# Fitting a minibinder to an Actinomycetota polyketide cyclase family protein

An arginine stood out from one helix of the target, offering a binder both a positive charge and a long hydrocarbon stem. Around it lay more arginines, an isoleucine and two glycine-containing loops. The target was an Actinomycetota protein of the polyketide cyclase / dehydrase and lipid transport family, and its partner was a helical minibinder of 85 residues.

Target sequence: MDRFTEQRRADAPIEDCWDVLVSPDDAPRWAPFVSRASASGDPGVSRRLTVTGSLLGMTMDVEQTVDVWDAPTAYGWRMASPFPVRLRVELVEVDPATTDVEATLEVALDRLPVGRRIAGATIRRQIARSADNLVALVEGRTP

Starting binder: HKFTEKDLQMVRQATKDVAALFEKGEGSYSNQKASLRGILEILEAMLRGKPTEKAVAVYNFAADLLDIVKEASEELKAAGGKDNN

In silico complex, binder last:
């Protein structure tokens, strides 16, 4: 698994960041990989996420399982198919109006249908865009 | 002109072919950039006709690849190297 980490500081309260982060309805607004997302099950660990998204010119439907839910500080999910992916996001309150965001994505790059150089560059660009858009969205800007 | 699903898959394959050349370090960044700009023009025409999710996905792939090739080209230039062609 290859690891990609992005850090940002958001001018928003930690609860506002959390609410956007864990909302499937908001995911298409900040994650360019995602066109639609929905959840089944109660909020928390074991919640299933059904996601329609795209990568490397292909559209796909995937299922993700929430495996980290420590509100409002840590959220994460994993998927196994079509290839292993794990996301973990940690939120740290800097002050009541400011939150540090750390997103870590783990991806099995060798399972992607392109070479590792392109795969790595694509994933790095996509997580960076997602982080920028998330910050913009929680700050009340259009991403 | 009406674009088909087969046309979209041909454009996707062309984008993958440029990706393979870039990965192998074959050809020139200048030629790869030119190819990707042509691919993007076709995709823009497709999207003006019918903005499907599949066409958007291929457009985003080609656009990202063009940026990746541009960054590699600028890194080579900054290191004092020359493009192959």
């Amino acid at each position: 698994m290859d690891r990609f980490t992005e850090q940002r500081r958001a001018d928003a309260p930690i609860e506002d960041c959390w609410d956007v982060l864990v909302s499937p309805d908001d995911a298409p607004r900040w994650a360019p990989f995602v066109s639609r997302a929905s959840a089944s099950g109660d909020p928390g660990v074991s919640r299933r996420l059904t996601v329609t998204g795209s990568l490397l010119g292909m559209t796909m439907d995937v299922e993700q399982t929430v495996d980290v839910w420590d509100a409002p500080t840590a959220y994460g999910w994993r998927m196994a198919s079509p290839f292993p992916v794990r996301l973990r996001v940690e939120l740290v309150e800097v002050d009541p109006a400011t939150t540090d965001v750390e997103a870590t994505l783990e991806v099995a790059l060798d399972r992607l249908p392109v070479g590792r150089r392109i795969a790595g560059a694509t994933i790095r660009r996509q997580i960076a865009r997602s982080a920028d858009n998330l910050v913009a969205l929680v700050e009340g800007r259009t991403p | 002109h009406k674009f088909t699903e087969k046309d979209l898959q041909m454009v996707r394959q062309a984008t993958k072919d440029v990706a393979a050349l870039f990965e192998k370090g074959e050809g020139s960044y200048s030629n790869q950039k030119a190819s990707l700009r042509g691919i993007l023009e076709i995709l823009e025409a497709m999207l003006r006709g019918k903005p499907t999710e599949k066409a958007v996905a291929v457009y985003n792939f080609a656009a990202d690849l063009l940026d990746i090739v541009k960054e590699a080209s600028e890194e080579l230039k900054a290191a004092g190297g020359k493009d192959n062609n």

Each mutant was built on the current lead, the best design up to that point, and compared with it. Every statement about binding came from a prediction, and the structures too were computed rather than measured.

## The Leu56 loop and the edge of the target helix

The first mutant carried p.Arg12Tyr in binder helix 1. The arginine had hydrogen-bonded to the backbone of target Leu56 and Gly57 and rested against Met58. Predicted affinity decreased sharply. The mutant could not be placed reliably on the target, so there was no telling whether those loop contacts were the cause.

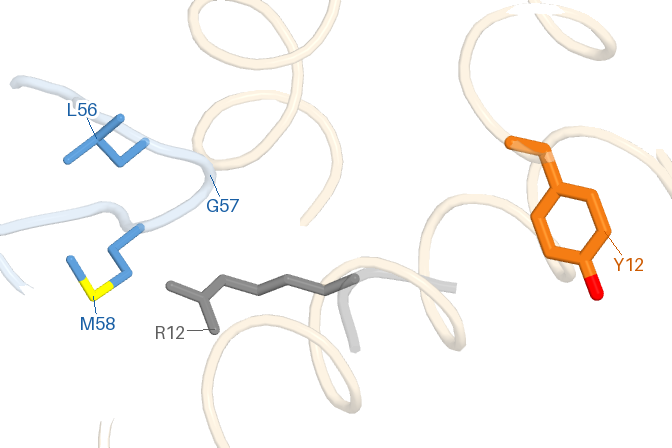
The p.Arg12Tyr mutant is overlaid on the earlier pose near target Leu56, Gly57 and Met58, with the old side chain gray, the new one orange and target residues blue. Throughout, dashed lines are the polar contacts of just the one model drawn; the text follows the consensus of the predictions, so the two can differ.

In binder helix 3, p.Phe61Ala was paired with p.Asp64Asn. Phe61 had lain against target Leu56 and Gly57, while Asp64 had formed a hydrogen bond to Gln126 and a salt bridge with Arg129. Predicted affinity hardly moved, and the starting design remained the lead. Ala61 only grazed target Gly57, and Asn64 bonded to Thr122. New hydrogen bonds from binder Phe22 and Tyr29 to target Arg117 may have offset the losses.

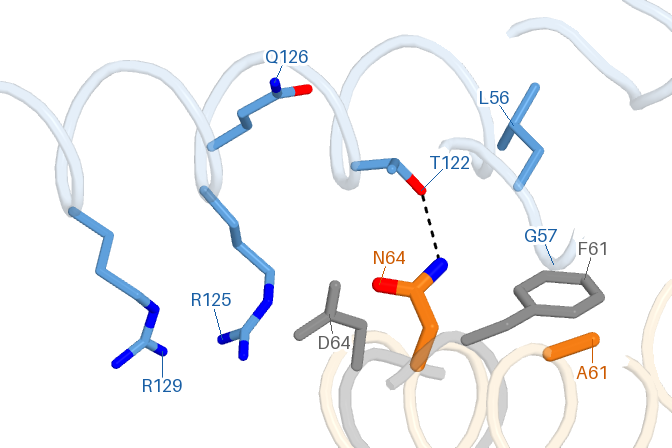
The replacements p.Phe61Ala and p.Asp64Asn appear with target Leu56, Gly57, Thr122, Gln126 and Arg129.

Next, p.Arg12Tyr came with p.Lys54Pro, replacing both the loop-binding arginine and a helix 3 lysine that had brushed target Thr59. The result was a large decrease in predicted affinity, with no dependable model of the complex. Proline can disrupt a helix, but the tyrosine alone had already been very costly in this background.

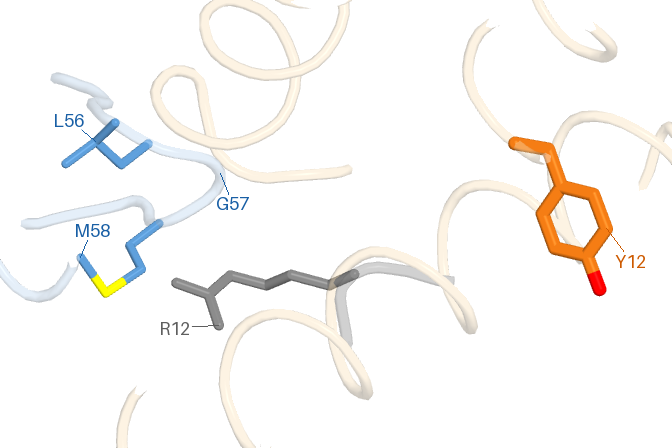
The p.Arg12Tyr replacement is overlaid on the earlier pose beside target Leu56, Gly57 and Met58.

The single replacement p.Asp64Glu lengthened the acid that had engaged target Gln126 and Arg129 by one methylene group. Predicted affinity increased greatly, and this mutant became the current lead. Glu64 formed a salt bridge with target Arg125, touched Leu56 and was modelled with a hydrogen bond to its backbone. Elsewhere, binder Phe22 and Tyr29 gained hydrogen bonds to target Arg117, although binder Arg12 loosened its hold on the loop and Glu53 lost its salt bridge to target Arg36. The extra reach probably let the negative charge sit more comfortably against the arginine-rich helix.

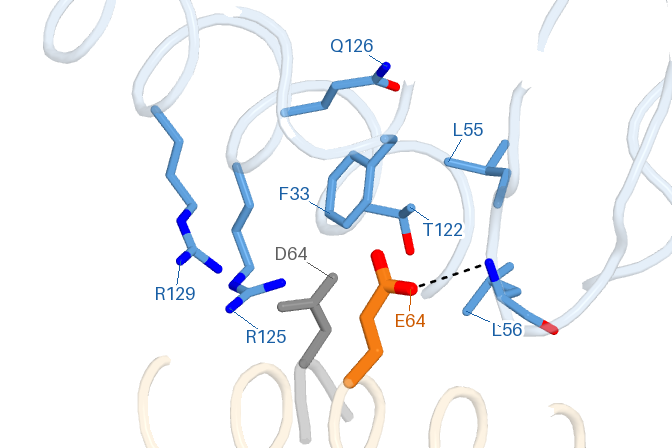
The p.Asp64Glu replacement is shown among target Leu56, Thr122, Arg125, Gln126 and Arg129.

On this new background, p.Val11Ala was combined with p.Arg12Tyr. Neither helix 1 residue had kept a consistent contact with the target in the current lead. Predicted affinity decreased steeply, and no trustworthy binding arrangement emerged. Lost contacts offered no explanation.

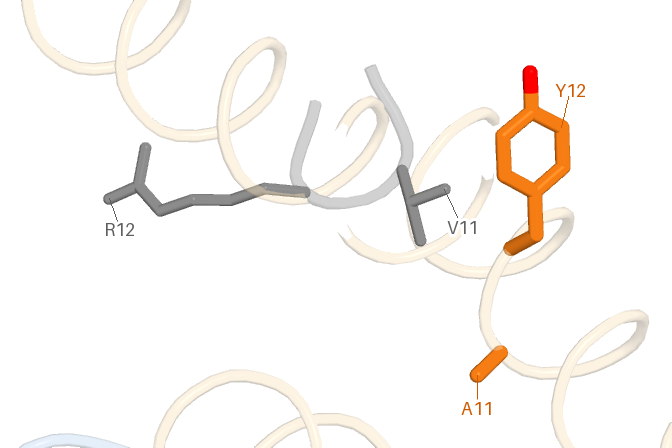
The mutant carrying p.Val11Ala and p.Arg12Tyr is overlaid on the earlier pose, with no target residue near enough to draw.

## Ile118 and the neighbouring backbone

Another mutant joined p.Val11Ala to p.Leu65Val. Val11 had no lasting partner on the target, whereas Leu65, in helix 3, had leaned on target Ile118. Predicted affinity increased, and both replacements were carried forward. The smaller Val65 still reached Ile118, and Ala11 remained uninvolved. Binder Arg12 regained its hydrogen bonds to the backbone of target Leu56 and Gly57, while binder Tyr29 let go of Arg117. Trimming the side chains may have let the helices settle differently, but neither replacement could be credited alone.

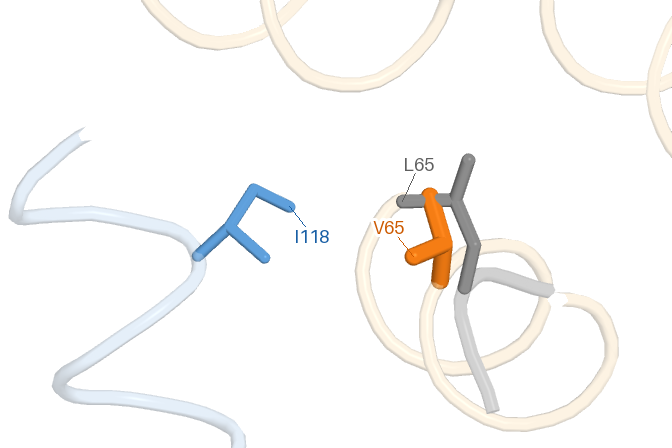
The p.Leu65Val replacement is shown next to target Ile118.

The replacements p.Phe22Tyr and p.Glu23Arg altered adjacent residues in helix 1. Phe22 had covered target Arg117 and Ile118, and Glu23 had nestled along Gly115 to Arg117, hydrogen-bonding to the backbone of Arg116, Arg117 and Ile118. A large decrease in predicted affinity followed, and the binder's position became uncertain. Backbone NH groups at the start of a helix welcome a carboxylate, so an arginine there, amid the target's own arginines, was the likelier culprit. The tyrosine's share was unknown.

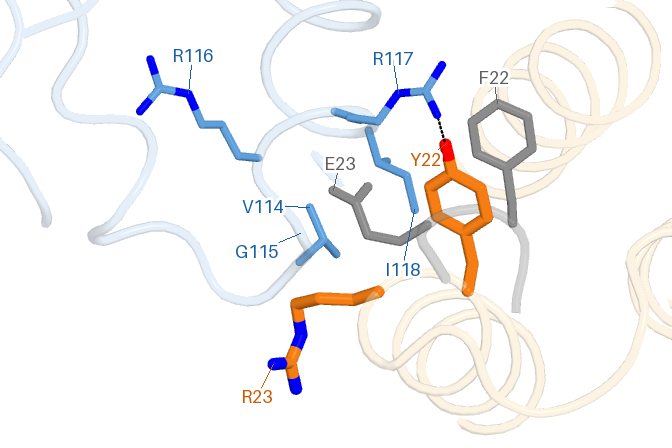
The replacements p.Phe22Tyr and p.Glu23Arg appear with the target stretch from Val114 to Ile118.

## Between the two target loops

With p.Lys16Trp, a bulky aromatic ring replaced a helix 1 lysine that had only skimmed target Pro113. Predicted affinity was essentially unchanged, and the replacement was not kept. Trp16 lay against target Met58, Pro113 and Val114 and bonded to the Leu56 backbone. However, binder Arg12 lost its own contacts with Leu56 and Met58, and Glu23 lost its bond to target Ile118. The tryptophan seemed to trade one set of interactions for another.

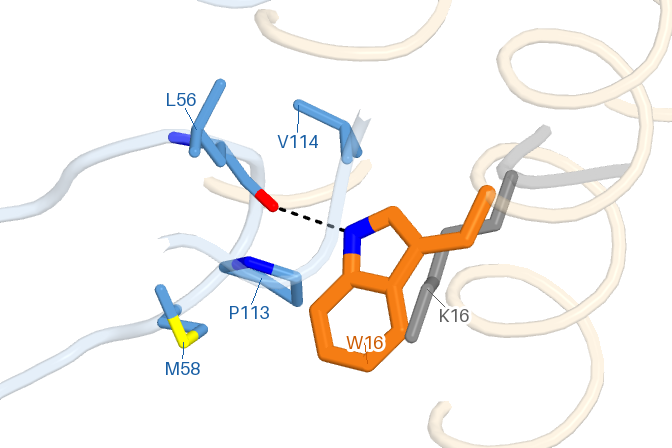
The p.Lys16Trp replacement is shown with target Leu56, Met58, Pro113 and Val114.

The next mutant combined p.Arg12Tyr with p.Gly49Gln. In the current lead, Arg12 had bonded to the backbone of target Leu56 and Gly57 and touched Met58, while Gly49, in helix 2, had no regular target contact. Predicted affinity increased, making this the current lead. Tyr12 bonded to the Leu56 backbone and lay against Gly57, whose lack of a side chain can leave room for a ring. Gln49 stayed out of the interface.

The same tyrosine had appeared in three much poorer mutants, so its effect apparently depended on the surrounding sequence. Glutamine favors a helix more than glycine does and may have steadied the binder, but the contacts did not explain the reversal.

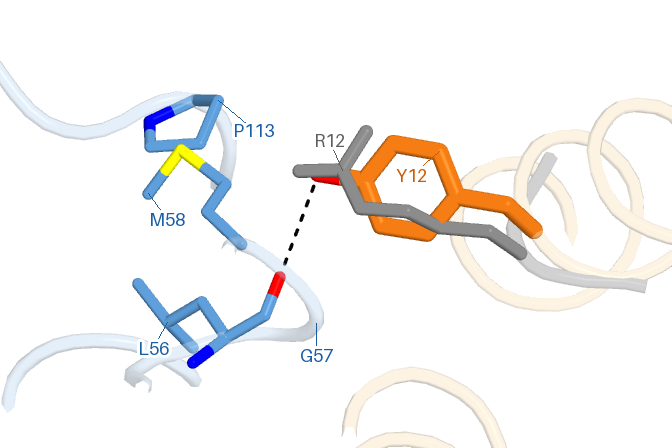
The p.Arg12Tyr replacement appears beside target Leu56, Gly57, Met58 and Pro113.

In helix 3, p.Lys54Met and p.Val65Ile changed the lysine at the fringe of target Thr59 and the valine touching Ile118. Predicted affinity decreased markedly, leaving no credible model of the complex. Position 65 may have been sensitive to side-chain shape, though the loss of a surface charge at position 54 could also have been responsible.

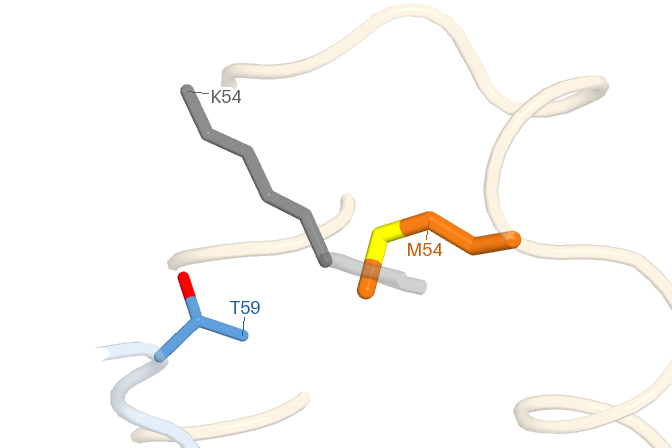
The p.Lys54Met replacement is overlaid on the earlier pose near target Thr59.

## Along the arginine-rich helix

The replacement p.Glu23Tyr removed the carboxylate that had capped the backbone of target Arg116, Arg117 and Ile118. This brought a large decrease in predicted affinity, and the mutant found no well-defined position on the target. As a lone replacement, it tied the loss to position 23. A bulky, neutral phenol presumably could not gather the backbone NH groups as glutamate had.

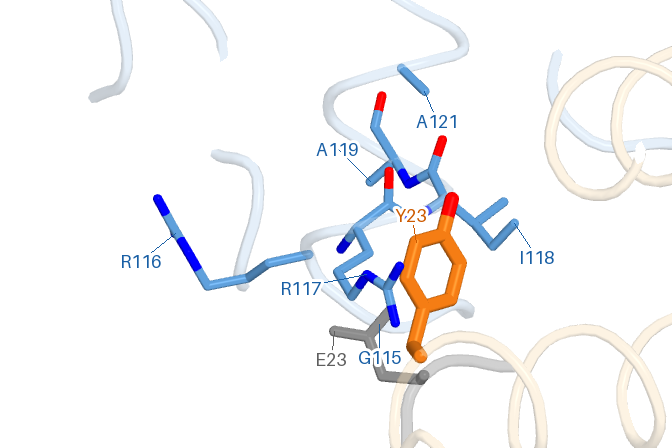
The p.Glu23Tyr mutant is overlaid on the earlier pose by target Gly115, Arg116, Arg117 and Ile118.

Then came p.Glu53Arg with p.Ile68Met, both in helix 3. Glu53 had paired with target Arg36, and Ile68 had sat against Ile118, Ala121 and Arg125. Predicted affinity decreased. Arg53 touched target Thr59 instead of forming the salt bridge. Met68 kept the isoleucine's partners and added Thr122, but binder Val65 and Phe61 lost contact with target Ile118 and Val114, respectively. Either the charge reversal or the disturbed packing could have accounted for the decline.

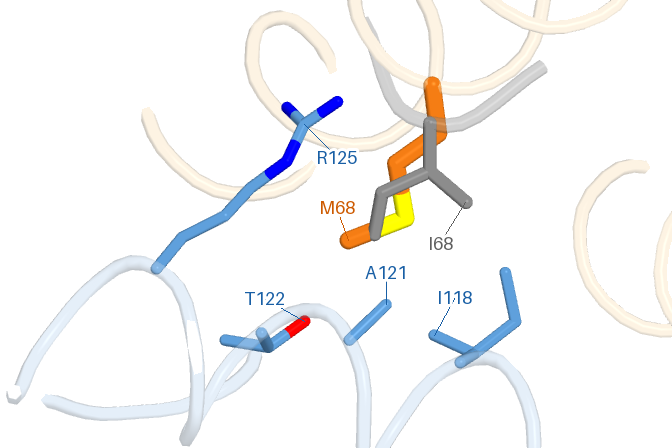
The p.Ile68Met replacement is shown against target Ile118, Ala121, Thr122 and Arg125.

The pair p.Ala57Leu and p.Glu64Asn also lay in helix 3. Ala57 had rested on target Gly57, and Glu64 by now touched Thr122 and formed salt bridges with Arg125 and Arg129. Predicted affinity decreased substantially. Leu57 reached target Gly57 and Thr59, Asn64 made only a hydrogen bond to Thr122, and binder Glu53 parted from target Arg36. Asparagine had been tolerated in place of aspartate in an earlier pair, so the cost may have come from surrendering glutamate's advantage, from crowding by leucine, or from both.

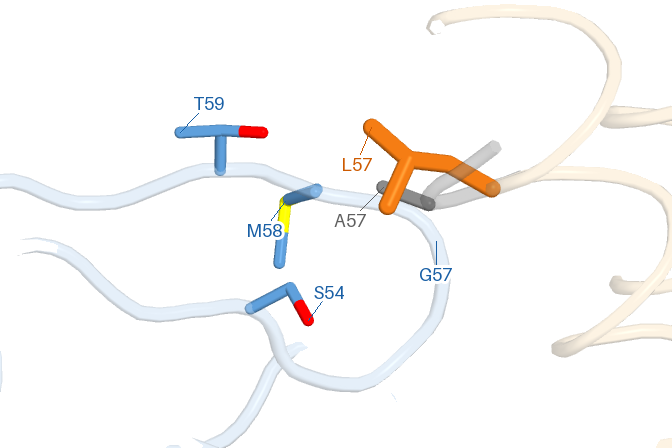
The p.Ala57Leu replacement appears with target Ser54, Gly57, Met58 and Thr59.

Another mutant carried p.Glu64Val and p.Asp67Glu. Both original acids had paired with target Arg125, and Glu64 with Arg129 as well. The decrease in predicted affinity was severe, and the complex could not be modelled with confidence. Valine cannot form salt bridges, and a longer acid one helical turn away apparently did not compensate, although the two effects were not separated.

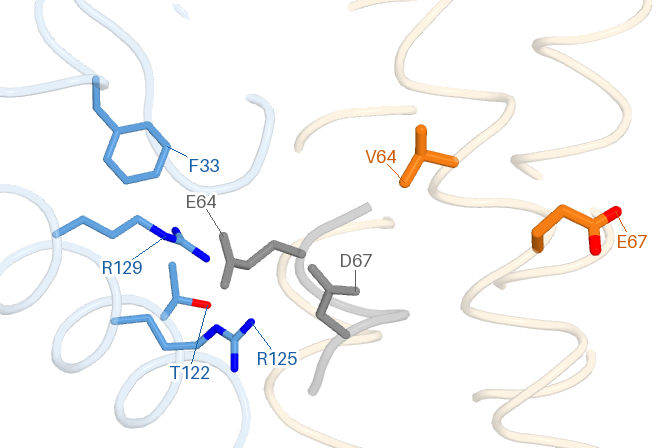
The mutant carrying p.Glu64Val and p.Asp67Glu is overlaid on the earlier pose near target Phe33, Thr122, Arg125 and Arg129.

Together, p.Glu23Gln and p.Asp67Gln put neutral amides in place of the helix-capping glutamate and an acidic partner of target Arg125. Predicted affinity decreased by a wide margin. Gln23 still bonded to the backbone of target Arg116 and Arg117 but no longer to Ile118, and Gln67 touched Arg125 without a salt bridge. Since much of the contact survived, the missing charge at one or both positions was the likely cause.

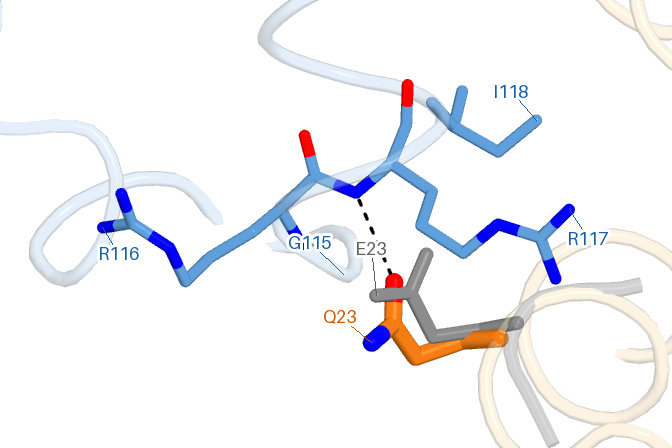
The p.Glu23Gln replacement is shown beside target Gly115, Arg116, Arg117 and Ile118.

## Around the rim of the site

Toward opposite ends of helix 3, p.Lys54Asp and p.Glu71Leu replaced the lysine that had grazed target Thr59 and a glutamate salt-bridged to Arg125. Predicted affinity held roughly level, and the current lead stayed. Asp54 gained a hydrogen bond to Thr59, while Leu71 scarcely reached Arg125. The gain and loss may have cancelled, or Glu71 may have mattered little while binder Glu64 and Asp67 served the same arginine.

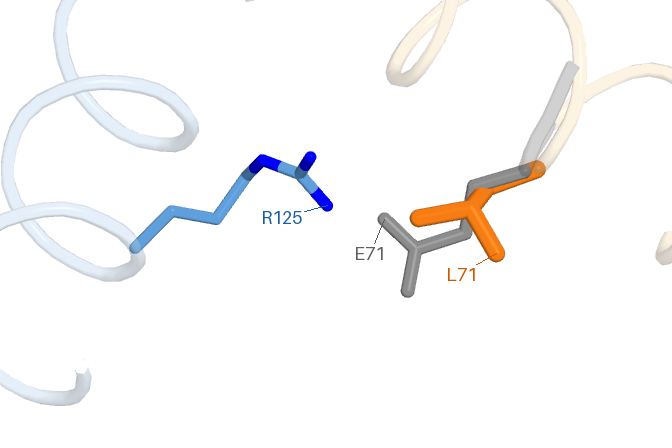
The p.Glu71Leu replacement appears next to target Arg125.

The replacement p.Phe22Trp enlarged the helix 1 ring that had covered target Arg117 and Ile118. There was no appreciable change in predicted affinity, so phenylalanine was retained. Trp22 covered the same residues, and the backbone hydrogen bond to Arg117 passed from binder position 22 to Glu23. Either ring appeared sufficient for this patch.

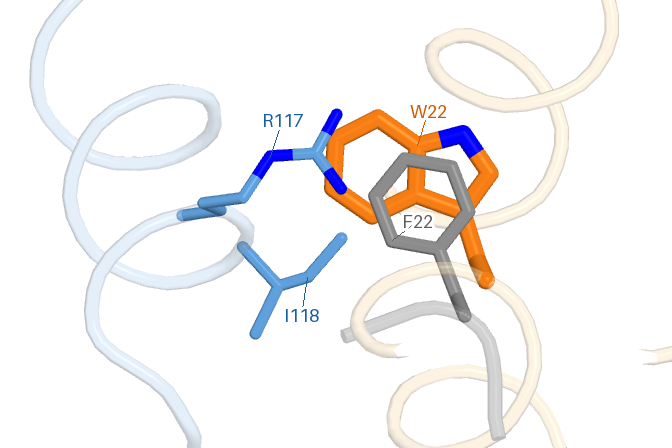
The p.Phe22Trp replacement is shown with target Arg117 and Ile118.

With p.Tyr12Gln, a flexible amide replaced the ring that had bonded to the target's Leu56 backbone and lain on Gly57. Predicted affinity decreased. Gln12 bonded to the Gly57 backbone instead and no longer lay against that residue, suggesting that tyrosine's flat surface was useful in this background.

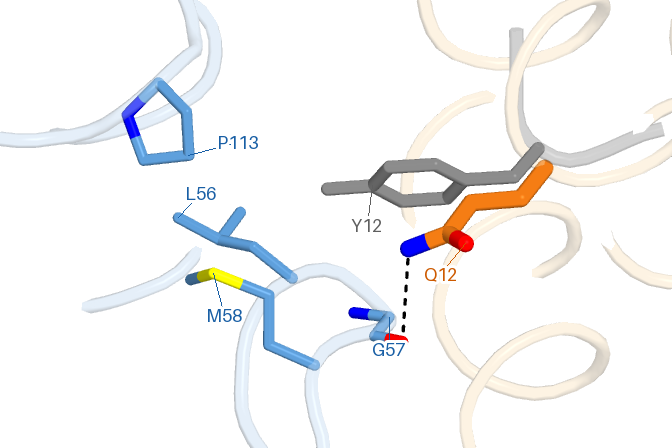
The p.Tyr12Gln replacement appears beside target Leu56, Gly57, Met58 and Pro113.

## The whole interface

The best design overall carried p.Val11Ala, p.Arg12Tyr, p.Gly49Gln, p.Asp64Glu and p.Leu65Val. Its predicted affinity was far above that of the starting binder, and its interface was modelled with confidence.

Final binder: HKFTEKDLQMAYQATKDVAALFEKGEGSYSNQKASLRGILEILEAMLRQKPTEKAVAVYNFAAEVLDIVKEASEELKAAGGKDNN

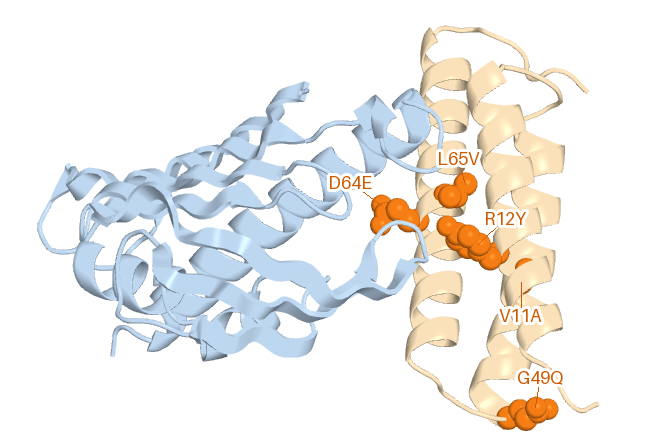
The final complex is shown with the target pale blue, the binder pale orange and the side chains that differ from the start as orange spheres.

The predictions favored a binder anchored by two glutamates: Glu23 capping the target backbone from Arg116 to Ile118, and Glu64 reaching target Arg125 and Arg129, where it did far better than aspartate. Binder Asp67 and Glu53 added salt bridges to target Arg125 and Arg36, though neither was tested alone, and Glu71 looked more dispensable.

Around target Ile118, the favored binder was hydrophobic, with an aromatic ring at position 22, valine at 65 and isoleucine at 68. Against the target's Gly57 loop it kept a small Ala57, and tyrosine was preferred to glutamine at position 12, although tyrosine fared well only alongside the other retained replacements. The predictions argued against neutral or positive side chains at binder position 23, against short neutral ones at 64, and against expecting extra bulk, such as tryptophan at 16 or 22, to pay off by itself.